# Substitution by substitution: a minibinder against a DUF5615 domain

The site on this DUF5615 domain-containing protein from a Candidatus Lokiarchaeota archaeon poses a mixed chemical problem. A helix runs beside a β-strand, and hydrophobic side chains lie among histidine, lysine and arginines. A binder has to cover nonpolar surface while accommodating both the strand's backbone hydrogen-bonding groups and the charges around them.

Target sequence: MDFKLIADENIPNSVIKQLRGKGYKIVSIREMKRGIDDEEIIKLSNKKQKAIITMDKDFGYLTYYQKMNPYGIILLRINPQSPDIIYSTIMHVLNLIKSQNIDLKNRFIVTDGKTLRIRKY

Starting binder, 65 residues: NIDDLEGYDPRENPIITVEGIELEVLDPEPLATFELDGYETRIREFANVEDPSERWLIPQDIPLP

Co-folded model of the target and the binder:
């Protein structure tokens, strides 16, 4: 089961490499040659049908409350934000979503690494 | 407080409070149960009492003998 994902620029390259090593198809905003703004990320999400993963709480909450409606969005609220913890948090969330057959489309998911709070939009 | 599911029994406490939010368990049976790293983990689903469309998935970790 492969999730289609876009990793925001705050997701470290080492985490991206580990996730790709597990077979996940991830677009990394950090790897793009030019900066893209929040509106462009939202458009890319819908165009590619990929859920956004971000640790930027302002981006996550503003996207949801301003109804920018990406394909889907997962906000990681973790501390500390070391690469190992980021990776393990993402793996835990994706495994739980897969095992519980949760649709990422039109979902705003917030997690601290243990608990998932899920809202539809 | 996520760690407060230690010893949790949904039949005795169908409503809990996490971060000031009242959550009602949707099913006394867990959604999933698995073993990992010396624990039996039960995934439980709750709905926000004041907004039932908001769902929370919370693990209950039980140490294995």
């Amino acid at each position: 089961m492969d999730f289609k994902l876009i990793a925001d620029e705050n997701i470290p390259n080492s985490v991206i490499k580990q996730l790709r090593g597990k077979g996940y198809k991830i677009v990394s905003i950090r790897e793009m040659k030019r900066g893209i703004d929040d509106e462009e990320i939202i458009k890319l999400s819908n165009k590619k049908q990929k859920a956004i993963i971000t640790m930027d709480k302002d981006f996550g909450y503003l996207t949801y409350y301003q109804k920018m409606n990406p394909y889907g969005i997962i906000l990681l609220r973790i501390n500390p934000q070391s690469p190992d913890i980021i990776y393990s948090t993402i793996m835990h969330v994706l495994n739980l979503i897969k095992s519980q057959n949760i649709d990422l489309k039109n979902r705003f998911i917030v997690t601290d690494g243990k608990t998932l709070r899920i809202r539809k939009y | 407080n996520i760690d407060d599911l230690e010893g949790y029994d949904p039949r005795e406490n169908p409503i809990i409070t996490v971060e000031g939010i009242e959550l009602e368990v949707l099913d006394p049976e867990p959604l999933a149960t698995f073993e990992l790293d010396g624990y039996e983990t039960r995934i439980r689903e709750f709905a926000n009492v004041e907004d039932p469309s908001e769902r929370w998935l919370i693990p209950q970790d039980i140490p294995l003998p």

All structures and outcomes described here were computed, and none was measured in an experiment.

In the starting model, the binder's fifth strand paired with the target's strand through backbone hydrogen bonds, from binder R55 to target I118 and from binder L57 to target L116. The L57 side chain lay against target L96, L116 and I118. Binder E19 and E54 formed salt bridges to target R117, and E54 also reached target R119.

Every substitution below is in the binder. Each mutant was compared with its parent, the best design up to that point.

## I2E, S53D and E54V

Predicted affinity fell with I2E, S53D and E54V. In the parent, I2 had rested on target T115, S53 had grazed target I118, and E54 had paired with target R117 and R119. Valine cannot form those salt bridges, which may have mattered. However, the mutant could not be placed reliably on the target, and no single substitution could be blamed.

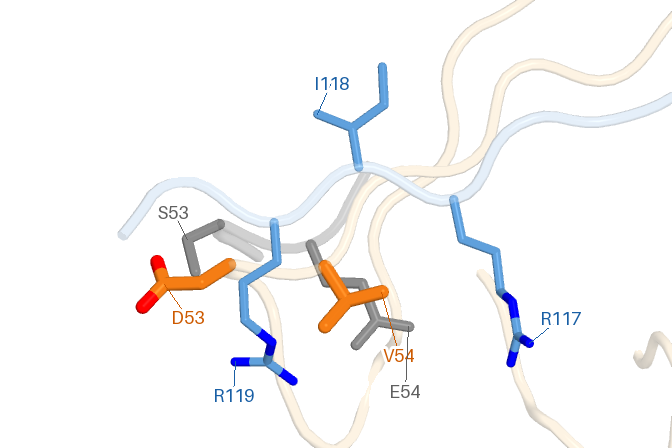
E54V and S53D near target R117, I118 and R119, with old side chains in gray, new ones in orange and target residues in blue. The close-ups each come from a single predicted structure, whose polar contacts are dashed; some don't hold up in repeat predictions, and the text doesn't count them.

## I21M, E54K and L57A

The combination of I21M, E54K and L57A was predicted to be harmful. I21 had only brushed target R117, but lysine at 54 put a positive charge where glutamate had met arginines, and alanine at 57 removed most of a side chain lying on target L96, L116 and I118. Either change could explain why no dependable binding geometry emerged.

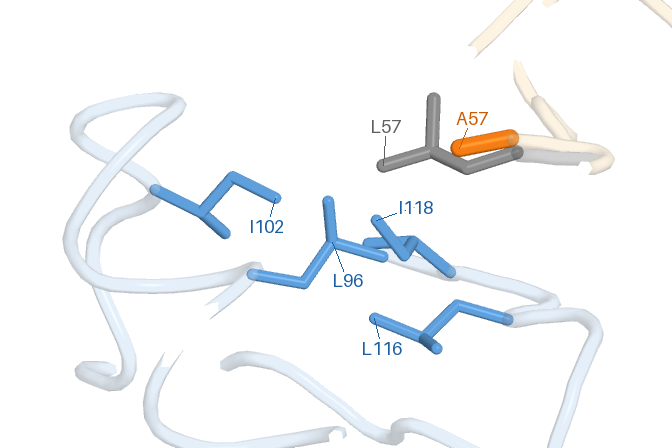
L57A, overlaid on the parent's pose, with target L96, I102, L116 and I118.

## D3S

With D3S, the modelled interaction got stronger. Neither the aspartate nor the serine made a lasting contact with the target from this loop position, so the contacts did not explain the gain. This mutant became the parent.

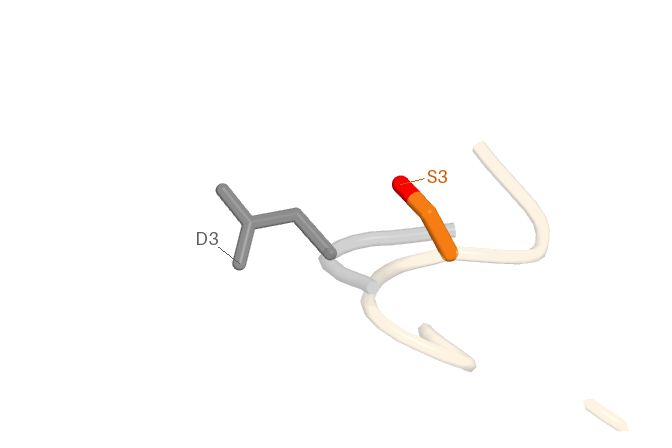
D3S, with the old binder overlaid on the new pose and no target residue close enough to draw.

## P59F

P59F made predicted affinity fall sharply. Proline had sat against target K114 on the binder's pairing strand. Phenylalanine offers more hydrophobic surface and a backbone NH that proline lacks, but it also needs more room. This parent may not have accommodated the ring, although the modelled complex was too uncertain to show why.

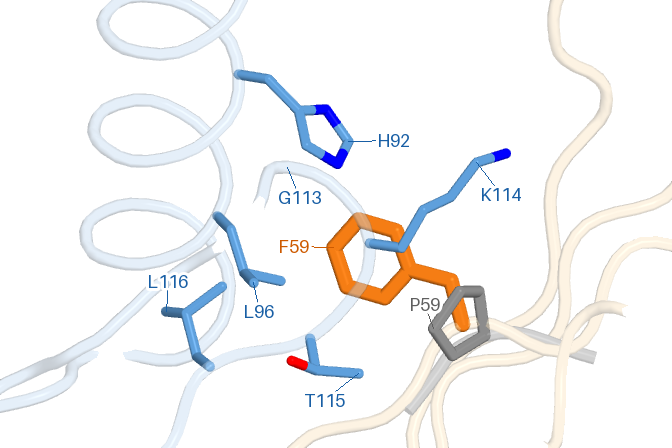
P59F beside target H92, L96, K114 and L116.

## E19M, I21M and E54R

Together, E19M, I21M and E54R were predicted to be very harmful, and the mutant had no well-defined position on the target. E19 and I21 had made only glancing contacts, with target R77 and R117 respectively. The likeliest culprit was E54R, which replaced salt bridges to target R117 and R119 with a like charge, though it was not tested alone.

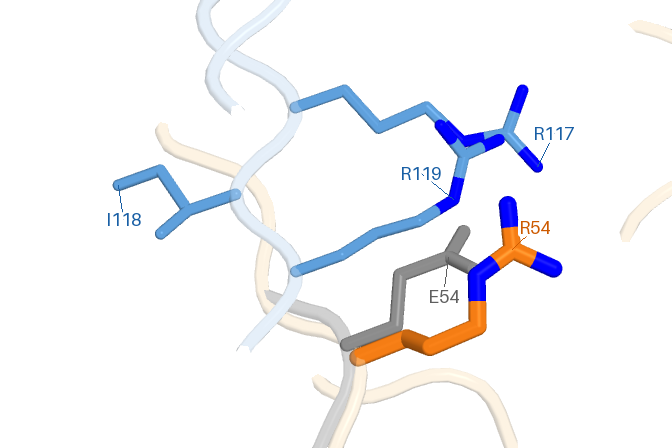
E54R, overlaid on the parent's pose, with target R117, I118 and R119.

## S3E

The modelled interaction weakened with S3E. Glutamate restored the negative charge that D3S had removed, so this parent may have preferred a neutral residue there. Neither side chain touched the target consistently, which left that idea without a structural explanation.

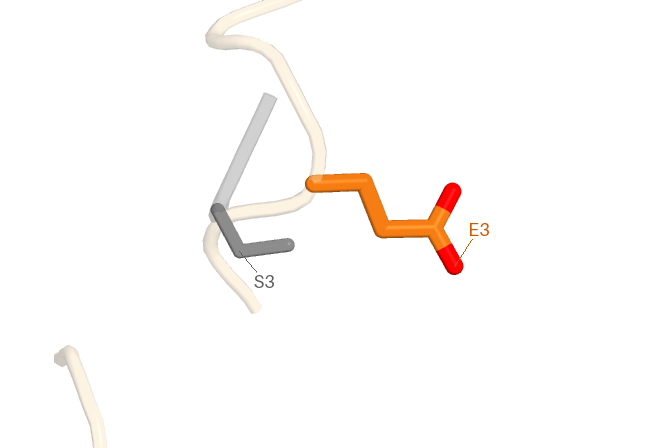
S3E, with no target residue near enough to be shown.

## I21V, I58N and P59Q

A large fall in predicted affinity followed I21V, I58N and P59Q. In the parent, I21 and I58 had lightly touched target R117 and T115 respectively, while P59 had leaned on target K114. Adjacent polar amides made the pairing strand less hydrophobic, and asparagine is a poor strand former. Both were plausible costs, but there was no trustworthy pose in which to check them.

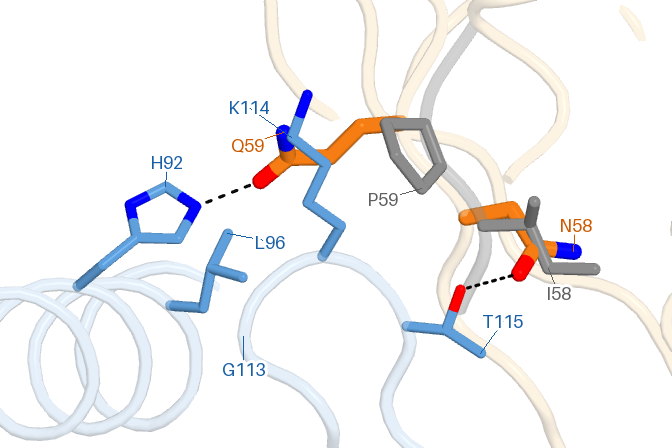
P59Q and I58N near target H92, L96, K114 and T115.

## A32V

A32V was predicted to be harmless, with no gain either. Alanine had skimmed target Q100, and the larger valine also just reached target L96. Elsewhere, binder P59 picked up target T115 while binder L57 lost target I118. Position 32 seemed to lie at the rim, where a little extra bulk buried little. The D3S design remained the parent.

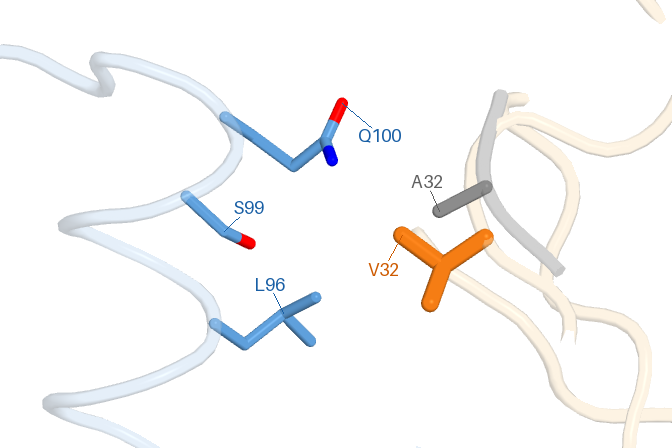
A32V beside target L96, S99 and Q100.

## I43V, R55D and L57K

The modelled interaction got much weaker with I43V, R55D and L57K, and the binder's placement became uncertain. I43 had covered target L96, and R55 had bonded to target I118 through its backbone. Valine shortened the first side chain and aspartate reversed the charge of the second. Lysine at 57 brought a charge to the patch of target L96, L116 and I118, probably a costly burial, although the effects could not be separated.

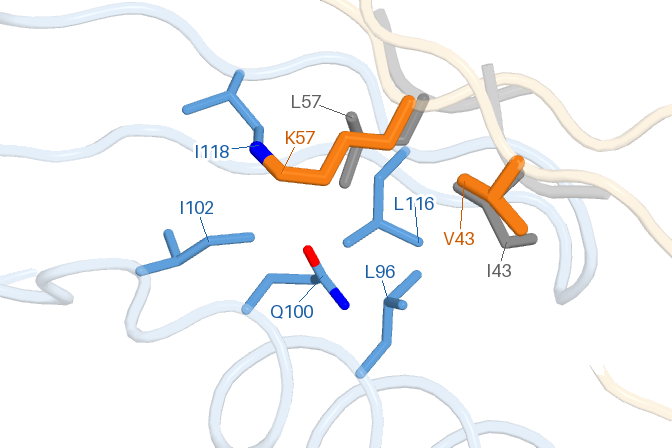
L57K and I43V, overlaid on the parent's pose, with target L96, Q100, L116 and I118.

## R55V

On its own, R55V was predicted to be highly harmful, leaving no convincing pose. The arginine's contact had been a backbone hydrogen bond to target I118, which valine could in principle also make. The contacts therefore did not account for the loss. The arginine side chain may have supported the binder's own structure.

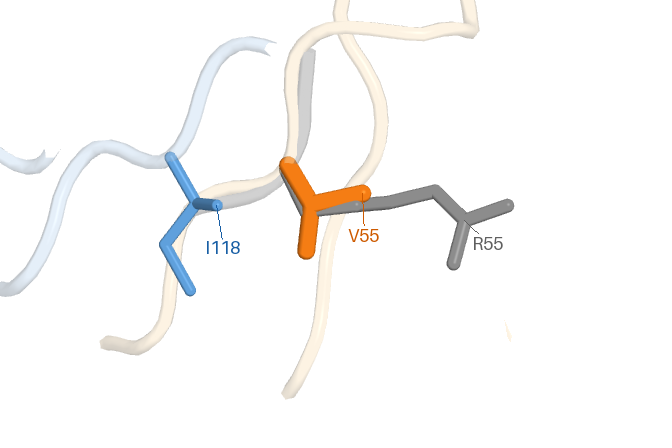
R55V next to target I118.

## S53G, E54D and I58P

Predicted affinity dropped steeply with S53G, E54D and I58P, and the complex could not be modelled with confidence. S53 had been at the fringe, near target I118 and K120, and glycine would loosen its loop. Aspartate kept the charge of E54 but had less reach toward target R117 and R119. Proline, replacing an isoleucine that grazed target T115, may have distorted the pairing strand.

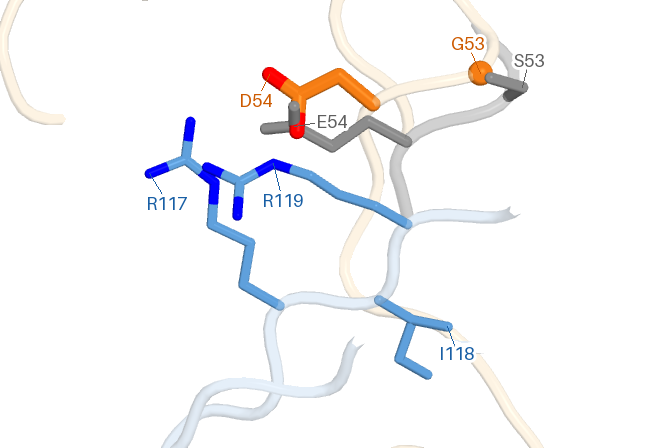
E54D and S53G, overlaid on the parent's pose, with target R117, I118 and R119.

## W56E

W56E greatly weakened the modelled interaction. Tryptophan had lain across target T115 and R117, where an aromatic face can cover both a threonine methyl group and an arginine side chain. Glutamate might have seemed a natural partner for arginine, yet no reliable pose resulted. This suggested that the broad ring was worth more than an opposite charge.

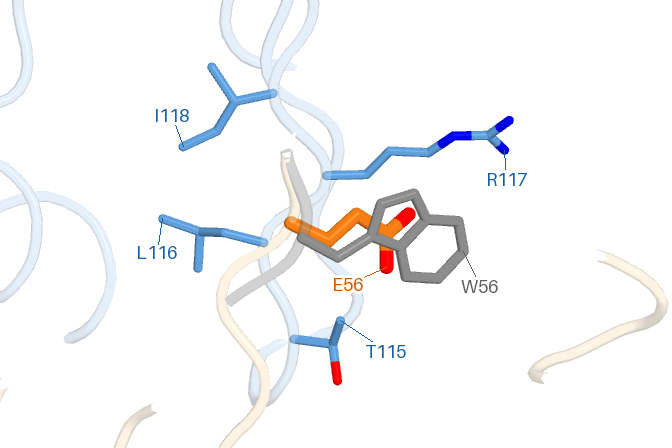
W56E, overlaid on the parent's pose, with target T115, L116, R117 and I118.

## T41V, L57Y and P59F

Predicted affinity rose sharply with T41V, L57Y and P59F. T41 had made no regular contact, whereas the nonpolar valine settled against target H92. Y57 kept leucine's contacts with target L96, L116 and I118, along with the backbone bond to L116. Proline at 59 had touched only target K114. F59 also reached target H92, L96 and L116 and formed a backbone hydrogen bond to K114, extending the strand pairing.

Elsewhere, binder V18 met target T115, binder F34 met target H92, and binder E19 formed a salt bridge with target R77, while binder E54 stopped packing against target R119.

P59F alone had been predicted to be very harmful, so its effect apparently depended on V41, Y57 or both, perhaps because they helped seat the ring. The gain belonged to the set, and this mutant became the parent.

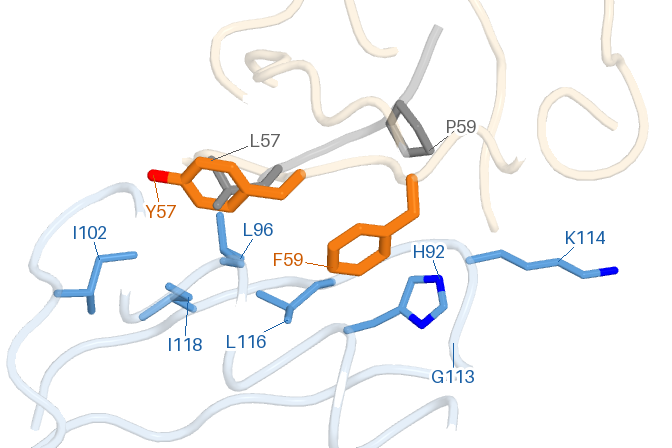
L57Y and P59F with target H92, L96, K114, L116 and I118.

## D61S

D61S left predicted affinity about level. Aspartate had hydrogen-bonded to target H92, which the shorter serine hardly reached, and binder L36 gained a contact with target S88. The hydrogen bond appeared dispensable, possibly because water could satisfy the same groups. The parent kept D61.

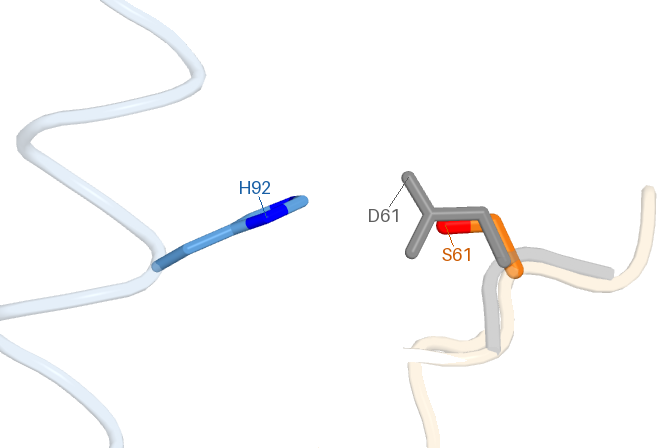
D61S beside target H92.

## F59M

The modelled interaction became far weaker with F59M. Methionine retained the backbone bond to target K114 and the contacts with target H92, L96 and K114, but lost target L116. Binder F34 moved from target H92 to L96, and binder V18 left target T115. New contacts from binder L36 to target H92 and binder E54 to target R119 did not compensate. In this parent, a flexible hydrophobic chain apparently could not fill the space as the flat ring had.

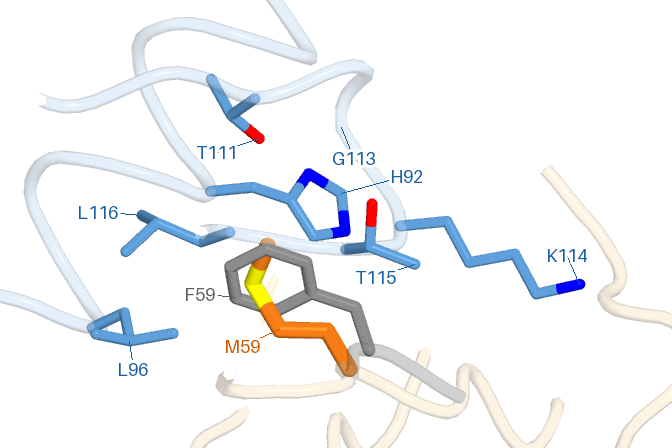
F59M among target H92, L96, K114 and L116.

## S3E in the V41/Y57/F59 parent

This time S3E was predicted to be harmless. Serine now touched target K114, a contact that glutamate did not keep, while binder E54 gained a salt bridge to target R119. The earlier penalty did not recur, perhaps because the remodelled interface depended less on this loop. S3 was retained.

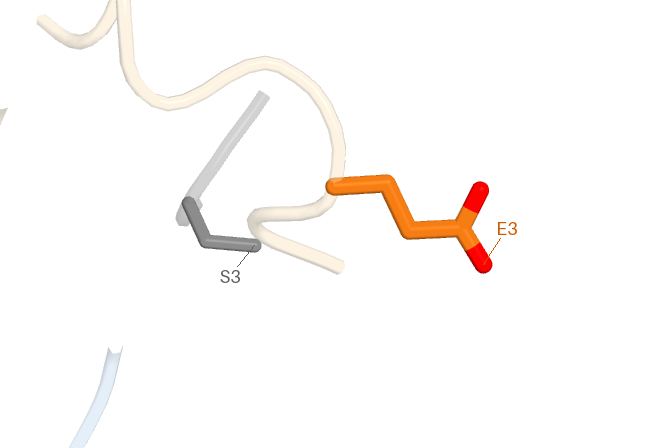
S3E, with the old binder overlaid on the new pose and no target residue within drawing range.

## E19Q

Predicted affinity barely moved with E19Q. The neutral glutamine gave up the salt bridge to target R77 and lay loosely by target D112 and T115, while binder E54 again paired with target R119. The R77 bridge either contributed little or was offset by that pairing. The parent was unchanged.

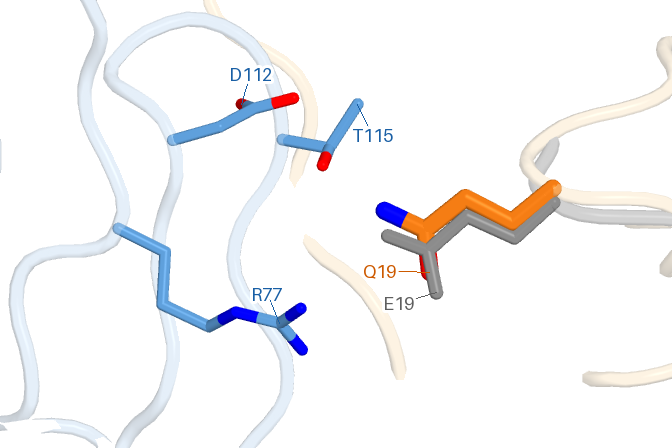
E19Q near target R77, D112 and T115.

## E19I, A32V and F59R

E19I, A32V and F59R lowered predicted affinity substantially. The binder shifted on the target, I19 lost the bridge to target R77, and V32 only skimmed target Q100. R59 kept target H92 and the backbone bond to target K114, but let go of target L96 and L116. Binder V18 and F34 lost contacts too. Since E19Q and A32V had each changed little earlier, suspicion fell mainly on the charged arginine in a hydrophobic spot.

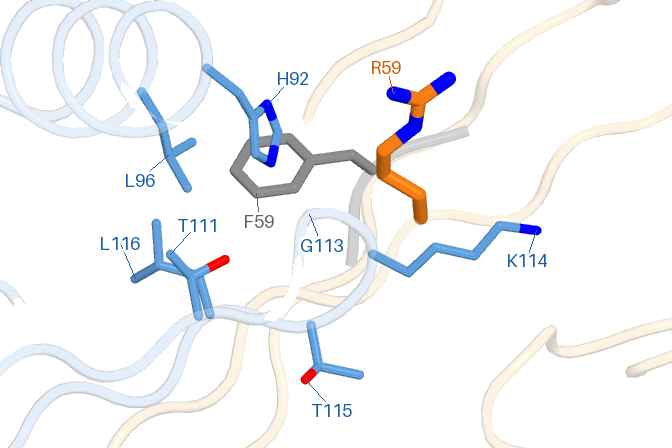
F59R among target H92, L96, K114 and L116.

## L36Q

L36Q was predicted to do considerable harm. Leucine had packed against target M91, whereas the polar glutamine only brushed target H92. Binder F34 lost target H92 and N95, binder V18 lost target T115, and binder E19 came close to the like-charged target D112. A new salt bridge from binder E54 to target R119 did not offset this. Leucine probably helped hold the binder's sheet against the target helix.

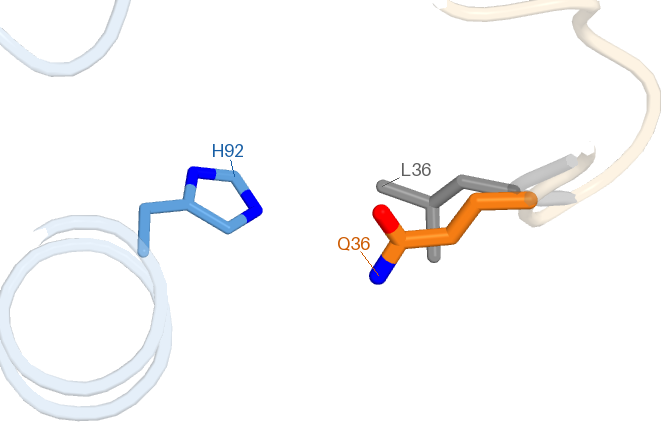
L36Q, with the old binder overlaid on the new pose, beside target H92.

## What the predictions favor at this site

The best design carried D3S, T41V, L57Y and P59F. Its interface was modelled with confidence, and its predicted affinity was far above that of the starting binder.

Final binder: NISDLEGYDPRENPIITVEGIELEVLDPEPLATFELDGYEVRIREFANVEDPSERWYIFQDIPLP

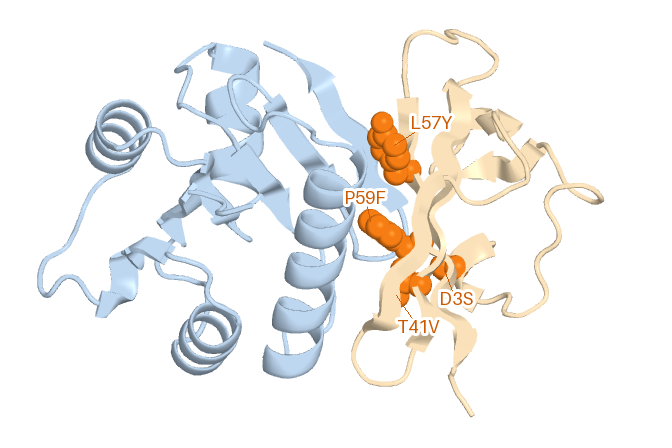
The whole final complex, with the target in pale blue, the binder in pale orange and the side chains that differ from the start as orange spheres.

The predictions favored a binder strand paired with the target backbone at K114 and L116, carrying aromatic side chains on both faces. Binder W56 covered target T115 and R117. On the other face, binder Y57 and F59 covered the patch formed by target H92, L96, L116 and I118, although F59 was favored only in the company of V41 and Y57. Along the target helix, the best model used nonpolar binder residues: L36 on M91, F34 and V41 on H92, I43 on L96 and L31 on Q100.

Polar contacts at the rim appeared more negotiable, since the hydrogen bond from binder D61 and the salt bridge from binder E19 could each be lost with little predicted change. Binder R55 was best retained, and a serine at 3 was favored early on, both for reasons the contacts left unclear.

The predictions argued against replacing binder W56 with an acid, F59 with a flexible chain, or L36 with a polar amide. With less certainty, because these came in combinations, they also disfavored a small or charged residue at binder position 57, a charge at 59, proline at 58, and a positive charge at 54 facing the target's arginines.